Nanobody swaps against the ribosome-binding factor RbfA

A glutamine reaches out from a helix of the 30S ribosome-binding factor RbfA, offering both hydrogen-bonding groups and a short stem to pack against. Around it lie arginines and the hydrophobic side chains of a neighboring strand. The binder aimed at this site is a nanobody. All structures and binding outcomes here are predictions from modeled complexes, and none is measured.

Target sequence: MISFRMQRINRELLREISILLQSEIKDERARKAVLIEVDCSRDLSHAKVYYTTLRREDRDEVQKGLEKASKLIRAILGKQMHLRQIPELRFEYDVVEEKARKLEAVLDSIKFTEDERKEGSEKNQ

Starting binder: QVQLQESGGGLVQPGGSLRLSCAASGTTEGSILLGWYRQAPGKERELVASIVISGRAQYAESVEGRFTISRDNVKNTLYLQMNSLKPEDTAMYYCRDFINQSWGQGTQVTVSS

Co-folded model of the target and the binder:
């Protein structure tokens, strides 16, 4: 069960990172990301930042742009937010929306995976 | 809490135009990132356009050049101008506020001869 405090932190991170991508980050690849959700750990050590893109073929370049911008994003957040620490950011393409189509076509049990990364993420089936 | 209400859907012939509106109310915080999704019968909901508060827009390949997303930050209203409509554009259209994670109820667009 996620606390009201963590819900607020997640929303503030989502808001601030979204603003930074459009105002402070100059990498055009990173600016194509549409942030969907942030899931920050309770100890603030890391945060998963889920995103989508308007074009599926942009996924790989956007991932690289976000990863390259990660250190700068954290540095700016550290100056702007009142958190004990700024989490390490892990950007992940939001495969849930892709999988919704597959789940409707399949009447089987739901698979659960530990981590959704580009190399280790589920591909369209 | 942000509340979203879409309007402007309807029946239109192929090649026609429609303008969708989405009125936002509730919280006094401005919406940073907004978008339009659509869902056709039997298909997955898809993001067709997004716009940030500065006005920068992005479009799906299927609608680029035909649809224009815009926003009026004074009225807290999101628009989707849809030109050169095709039968494939037939869908329920939804407004999305990404930061507040809010959805509208949807407005039906039907393109048929």
């Amino acid at each position: 069960m996620i606390s009201f405090r963590m819900q607020r932190i997640n929303r503030e991170l989502l808001r601030e990172i979204s603003i930074l991508l459009q105002s402070e980050i100059k990498d055009e690849r990173a600016r194509k990301a549409v942030l969907i959700e942030v899931d920050c750990s309770r100890d603030l050590s890391h945060a998963k930042v889920y995103y989508t893109t308007l074009r599926r073929e942009d996924r790989d370049e956007v991932q690289k742009g976000l990863e390259k911008a990660s250190k700068l994003i954290r540095a700016i957040l550290g100056k702007q937010m009142h958190l004990r620490q700024i989490p390490e950011l892990r950007f992940e393409y939001d495969v849930v929306e892709e999988k919704a189509r597959k789940l409707e076509a399949v009447l089987d049990s739901i698979k659960f995976t530990e981590d959704e990364r580009k190399e280790g993420s589920e591909k369209n089936q | 809490q942000v509340q979203l209400q879409e309007s402007g859907g309807g029946l239109v012939q192929p090649g026609g135009s429609l303008r969708l509106s989405c009125a936002a109310s509730g919280t006094t915080e401005g919406s940073i990132l907004l978008g339009w999704y659509r869902q056709a019968p039997g298909k997955e909901r898809e993001l067709v356009a997004s716009i940030v508060i500065s006005g920068r827009a992005q479009y799906a390949e299927s609608v680029e050049g035909r649809f224009t997303i815009s926003r009026d930050n004074v009225k807290n209203t999101l628009y989707l101008q849809m030109n050169s409509l095709k039968p494939e554009d037939t869908a329920m259209y939804y407004c999305r506020d990404f930061i507040n994670q809010s959805w509208g109820q949807g407005t039906q667009v039907t393109v048929s001869s």

Numbering runs sequentially along each chain and follows no antibody scheme. The glutamine is the target's Gln22, on a helix with Leu14, Arg15, Ser18 and Ile19, while Val34 and Ile36 lie on the strand. The binder's loops, CDR1 to CDR3, cover this surface, and its framework reaches the target's Leu54 and Arg55. Each step edits the current lead and is compared with it.

The first step is Val52→Leu in CDR2, where the valine packs against the target's Gln22. If this swap is tested, it should probably come out behind the current lead. Leucine still meets Gln22, but the binder's Ile32 loses the target's Arg15, so the longer side chain may nudge the neighboring loop. Valine stays.

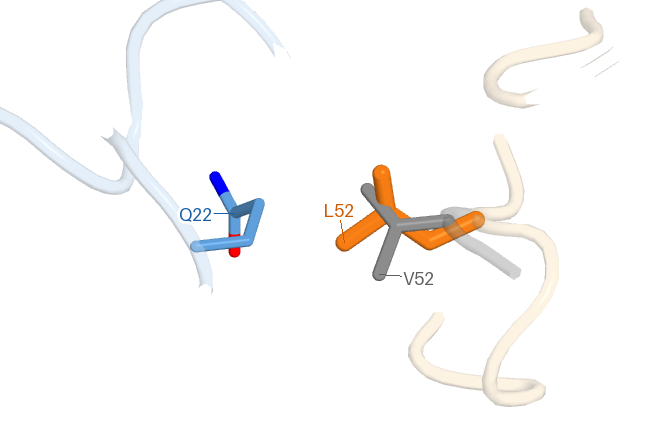
Val52→Leu beside the target's Gln22, with the old side chain gray, the new one orange and target residues blue. The close-ups each come from a single predicted structure, whose polar contacts are dashed; the text follows the consensus of the predictions, so the two can differ.

Asn100→Gln lengthens a CDR3 residue that only grazes the target's Arg11. The predicted interaction suffers badly, and the model finds no reliable placement for the binder. So faint a contact does not explain this, though asparagine may help shape the loop. The swap is dropped.

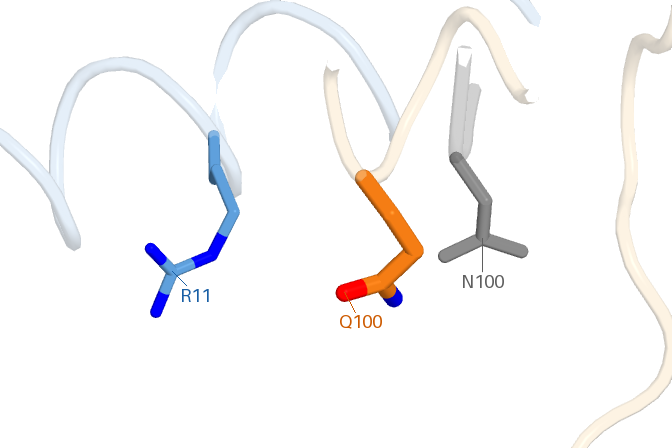
Asn100→Gln with the target's Arg11.

Ser54→Asp changes a CDR2 residue with no stable target contact. On a quick pass, it seems to help predicted binding. Aspartate makes no stable contact either, so any reason is indirect, perhaps a long-range attraction to this arginine-rich surface. Asp54 joins the lead.

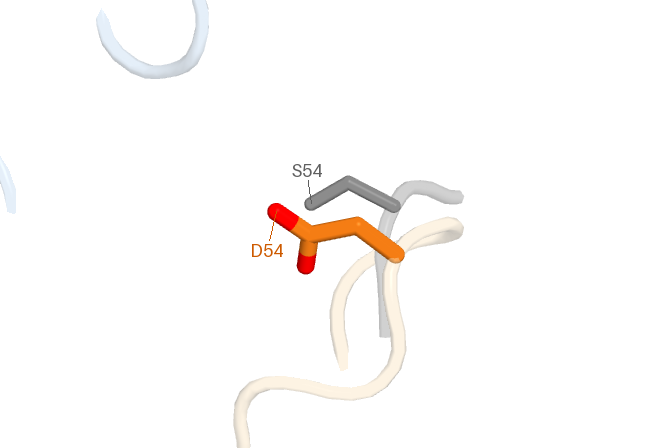
Ser54→Asp, with no target residue near enough to draw.

Gly30→Lys in CDR1 comes with Ser50→Ala in CDR2. The glycine has no regular partner, and the serine brushes the target's Val34 and Leu54. This form is predicted to grip the target far less tightly, and it has no dependable pose. Added positive charge or the lost hydroxyl could be responsible, and neither swap is kept.

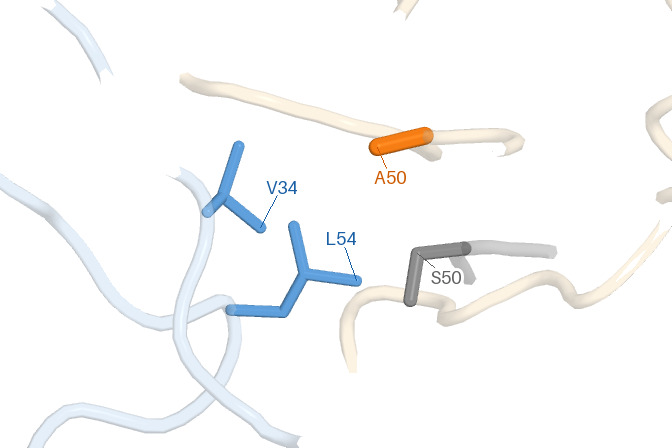
Ser50→Ala with the target's Val34 and Leu54.

Ser50→Asn enlarges that same serine, while Phe98→Tyr adds a hydroxyl to the CDR3 ring resting on the target's Val34 and Ile36. In this variant, the modeled interaction is greatly weakened. No convincing complex forms. Both swaps bring larger polar groups toward hydrophobic surface, which may be costly, and both are dropped.

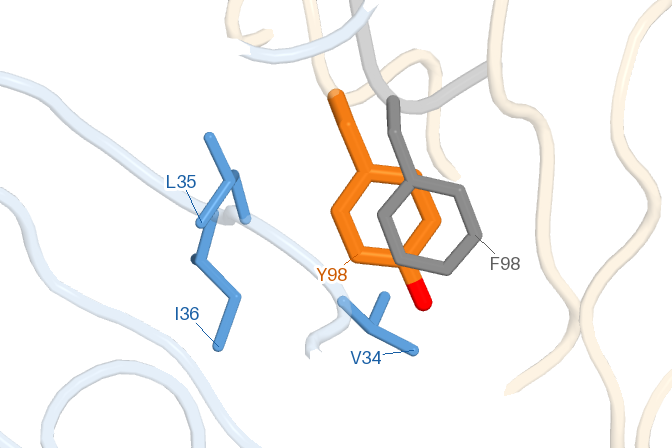
Phe98→Tyr with the target's Val34, Leu35 and Ile36.

Glu29→Phe, Ile32→Tyr and Gln58→Asn come together. Glu29, initially salt-bridged to the target's Arg15, now only skims it, and Ile32 packs on Arg15 and Ile19. Gln58 hydrogen-bonds to the backbone of the target's Lys32 and lies against both Lys32 and Leu54. If tested, this trio should come out far behind the lead. Its placement is uncertain. The shorter asparagine might not reach the backbone, but no swap can be singled out, and the lead stands.

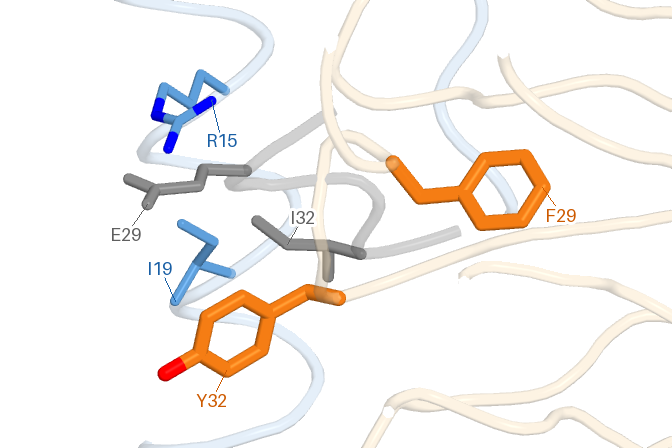
Ile32→Tyr and Glu29→Phe with the target's Arg15 and Ile19.

Thr28→Asp alters a CDR1 position with no lasting target contact. The computed interaction is essentially unaffected. Aspartate also finds no partner, which suggests that extra negative charge does not help everywhere. Threonine remains.

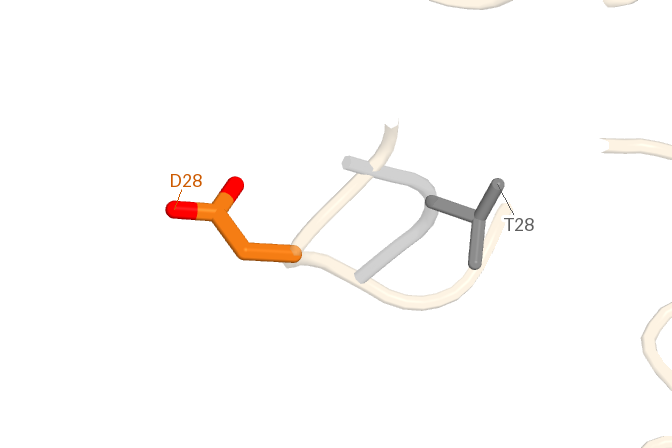
Thr28→Asp, with the old binder laid onto the new pose and no target residue close enough to draw.

Ile32→Tyr returns, now with Ile53→Leu in CDR2. Ile32 lies on the target's Arg15 and Ile19, while Ile53 has no steady partner. At first pass, the pair seems to help predicted binding. Tyrosine gives up Arg15 and spreads over Ser18, Ile19 and Gln22. Leu53 stays clear of the target, and the binder's Leu33 loses its packing on Val34. A broad ring plausibly suits this helix face, although its contribution is not isolated and it did not rescue the earlier trio. Both swaps carry forward.

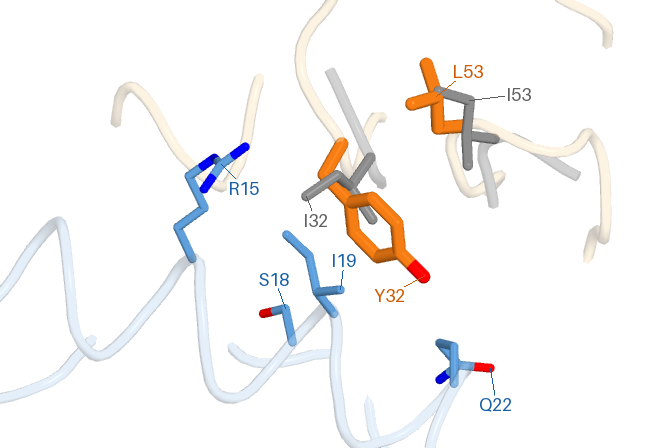
Ile32→Tyr and Ile53→Leu with the target's Arg15, Ser18, Ile19 and Gln22.

Ser50→Tyr is paired with Phe98→Tyr. The serine still grazes the target's Val34 and Leu54, and the phenylalanine covers Val34 and Ile36. This form is expected to grip much less tightly. The model cannot settle on a pose, perhaps because two enlarged side chains crowd the area around Val34. Neither is retained.

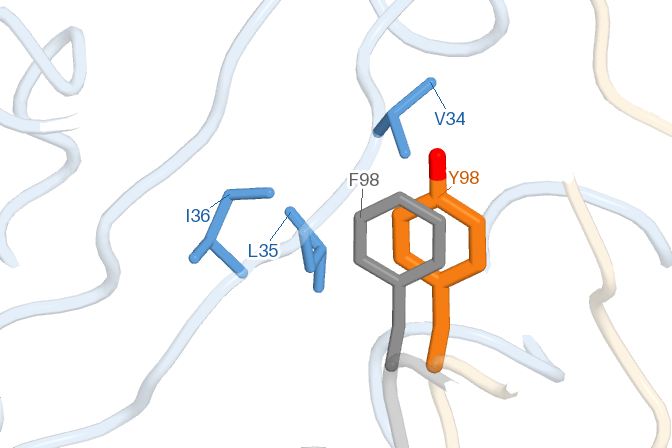
Phe98→Tyr beside the target's Val34, Leu35 and Ile36.

Arg96→Gly removes a CDR3 side chain that just reaches the target's Ile36. In this variant, the predicted interaction is sharply weakened. Glycine makes no stable contact, and the binder shifts. Its Arg56, Tyr59 and Gln101 gain contacts with the target's Arg31, Arg55 and Leu14, respectively, but Tyr32 leaves Ser18, Phe98 leaves Ile36 and Ile99 leaves Leu14. The arginine may brace CDR3, and it stays.

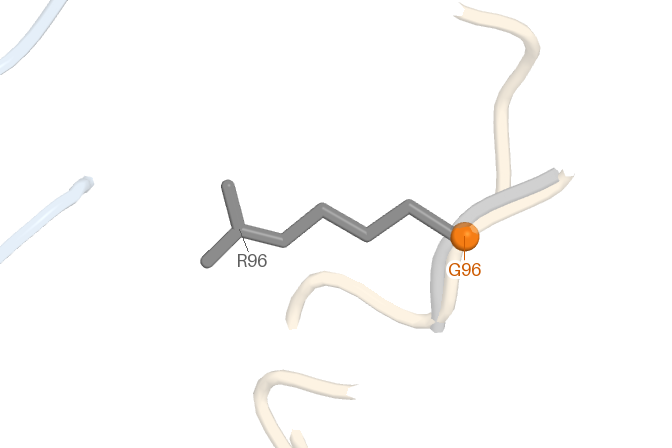
Arg96→Gly, with the old binder laid onto the new pose and no target residue within drawing range.

Val52→Thr puts a hydroxyl in place of a methyl on the residue touching the target's Gln22. If tested, it should come out behind the lead. Threonine keeps that contact, but the binder's Tyr32 loses its own with Gln22. As with leucine, the cost may pass through position 32. The swap is set aside.

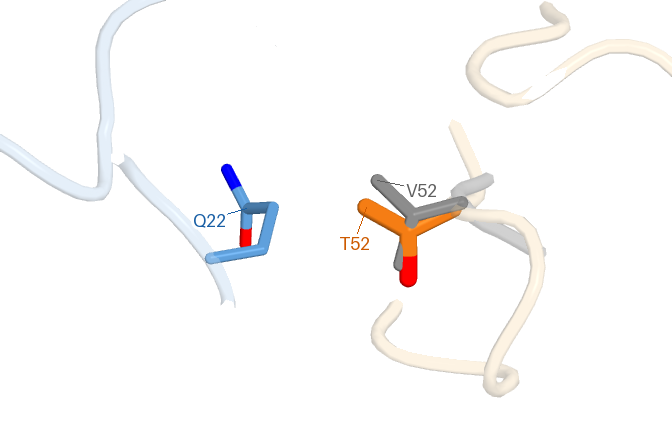
Val52→Thr with the target's Gln22.

The next step combines Arg56→Leu, Phe98→Leu and Ile99→Lys. Arg56 hydrogen-bonds to the target's Gln22, despite the like charge of Arg31 nearby. Phe98 rests on Val34 and Ile36, and Ile99 on Leu14 and Arg15. The modeled interaction suffers severely, leaving no trustworthy pose. Leucine cannot supply the hydrogen bond, the ring is gone, and lysine brings positive charge toward Arg15. Any of these could matter, and all are discarded.

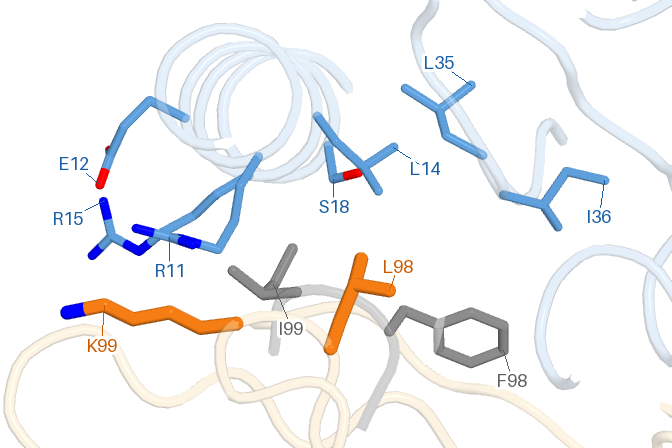
Phe98→Leu and Ile99→Lys with target residues including Leu14, Arg15 and Ile36.

Leu33→Ile reshapes a CDR1 residue lightly touching the target's Ser18, Val34 and Leu35. A quick pass suggests it is neutral for predicted binding. Isoleucine grazes only Ser18. The binder's Gln101 takes over Leu14 from Ile99, while Tyr32 loses Ser18 and the framework's Leu47 loses Val34. These changes apparently cost little overall, and leucine stays.

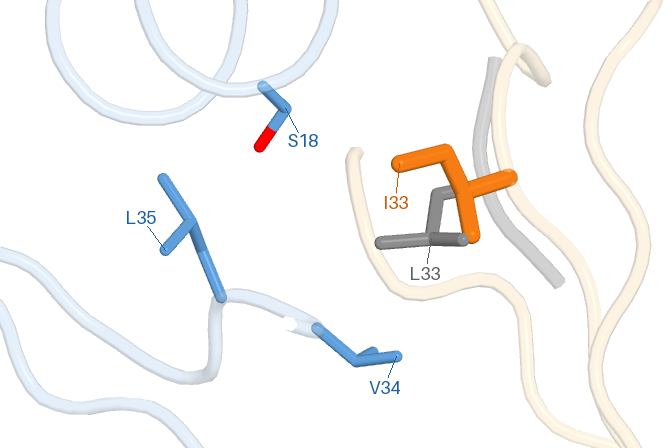
Leu33→Ile with the target's Ser18, Val34 and Leu35.

Tyr32→Ser, Arg96→Asn and Ile99→Leu follow. The tyrosine spans the target's Ser18, Ile19 and Gln22, the arginine brushes Ile36, and the isoleucine meets Leu14 and Arg15. This form is predicted to grip far less tightly and cannot be placed reliably. Losing the ring or the possible CDR3 brace might each suffice. The lead is unchanged.

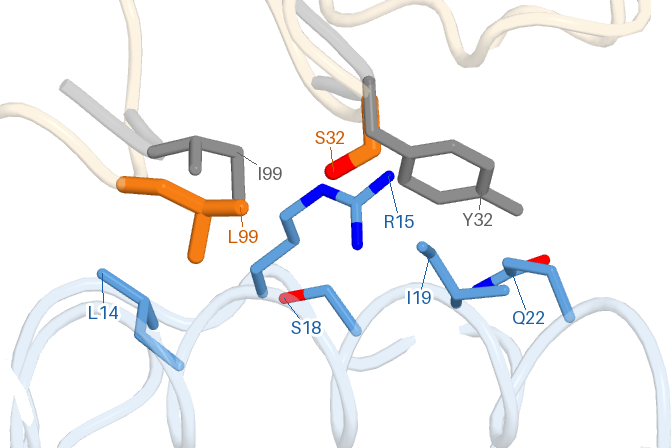
Ile99→Leu and Tyr32→Ser, laid onto the earlier design's pose, with the target's Leu14, Arg15, Ser18, Ile19 and Gln22.

Gly30→Ser, Leu33→Glu and Val52→Thr form another trio. Gly30 has no steady partner, Leu33 skims the target's Ser18, Val34 and Leu35, and Val52 packs on Gln22. In this variant, the predicted interaction is strengthened. Ser30 stays off the target, Glu33 brushes Ser18 and Val34, Thr52 only grazes Gln22, and the binder's Gln101 gains Leu14. These contacts do not explain the gain. Since Thr52 alone fared worse, its effect probably depends on its companions or is outweighed by them. All three enter the lead.

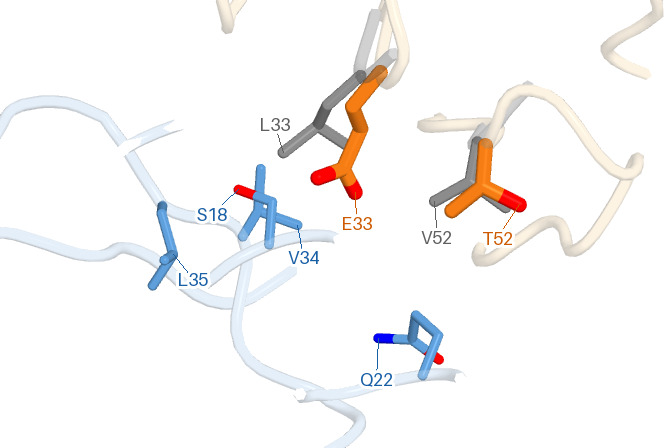
Leu33→Glu and Val52→Thr with the target's Ser18, Gln22, Val34 and Leu35.

Tyr32→Leu and Phe98→Val replace the ring on the target's Ser18, Ile19 and Gln22 and the ring that now packs only on Val34. If tested, the pair should come out far behind the lead. Leu32 meets Arg15 and Ile19 and makes a backbone hydrogen bond to Gln22, while Val98 sits on Leu14 and Ile36 instead of Val34. The binder's Thr52 closes on Gln22, but Arg56 loses its hydrogen bond there and Gln101 leaves Leu14. Smaller side chains seem to seat the loops differently. Both rings stay.

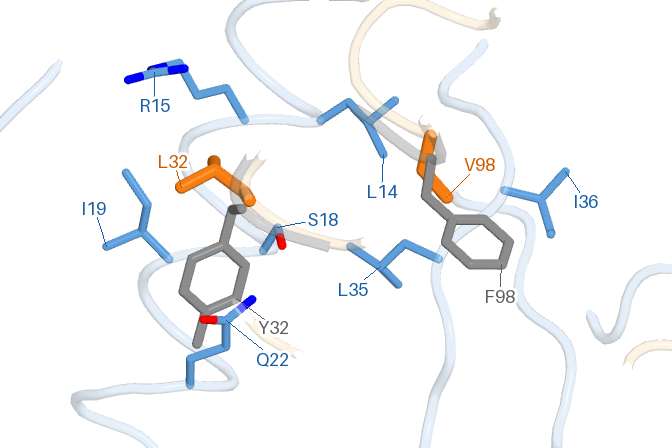
Tyr32→Leu and Phe98→Val, with the old binder laid onto the new pose and target residues including Arg15, Ile19, Gln22 and Ile36.

Glu33→Ser accompanies Phe98→Thr. The glutamate lightly touches the target's Ser18 and Val34, and the phenylalanine packs on Val34. The predicted interaction suffers heavily. Ser33 grazes Val34 and Leu35, and Thr98 settles on Leu14 and Ile36. The binder's Glu29 regains its salt bridge to Arg15, Thr52 packs on Gln22, and Tyr32 bonds to Gln22 through its backbone while leaving Ser18. Arg56 and Gln101 lose their hydrogen bonds to Gln22 and Ile36. The resemblance to the valine variant points toward the missing ring, without proving it. Neither swap is kept.

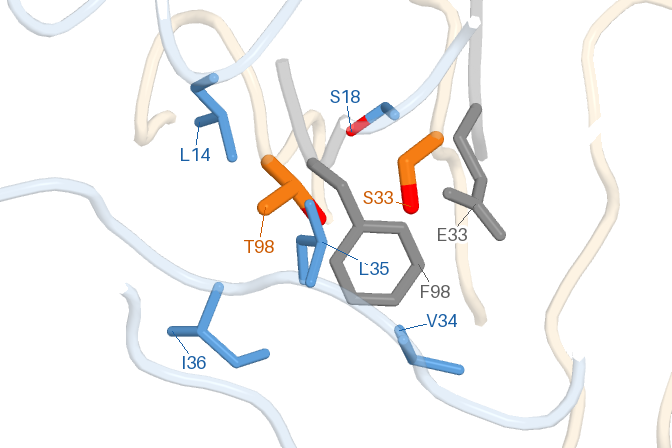
Phe98→Thr and Glu33→Ser with the target's Leu14, Ser18, Val34, Leu35 and Ile36.

The best design overall carries Gly30→Ser, Ile32→Tyr, Leu33→Glu, Val52→Thr, Ile53→Leu and Ser54→Asp. It is predicted to bind far better than the start, with a confidently modeled interface.

Final binder: QVQLQESGGGLVQPGGSLRLSCAASGTTESSYELGWYRQAPGKERELVASITLDGRAQYAESVEGRFTISRDNVKNTLYLQMNSLKPEDTAMYYCRDFINQSWGQGTQVTVSS

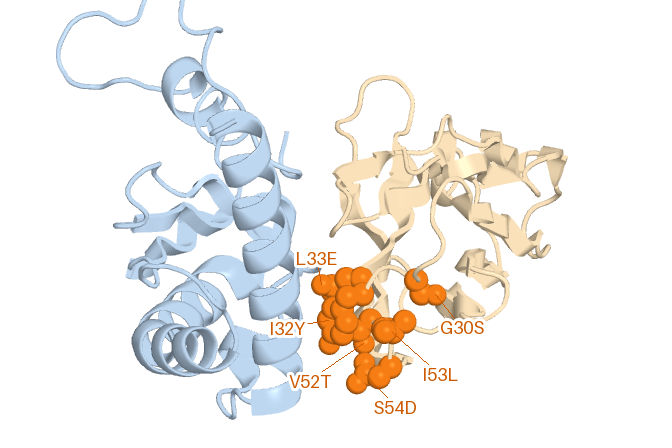
The final complex, with the target pale blue, the binder pale orange and side chains that differ from the start as orange spheres.

Against this target, the predictions favor a broad aromatic at binder position 32, lying across the helix at Ser18, Ile19 and Gln22, and phenylalanine at 98 against the strand's Val34. Every variant replacing Phe98 fares much worse, though each carries other swaps. The binder's Ile99 supplies hydrophobic packing on Arg15, and its Leu47 on Leu54. Long polar side chains complete the interface: Arg56 bonds to the target's Gln22, Gln58 and Gln101 to the backbone of Lys32 and Ile36, and the acidic Glu64 pairs with Arg55, against which Glu61 also rests.

The predictions also favor keeping the binder's Arg96 and Asn100, despite their faint contacts, and, less certainly, Ser50. Aspartate suits position 54, and glutamate at 33 is accommodated alongside Ser30 and Thr52. They disfavor changing Val52 alone to leucine or threonine, and combinations that shrink the aromatic rings or add lysine near this positively charged site.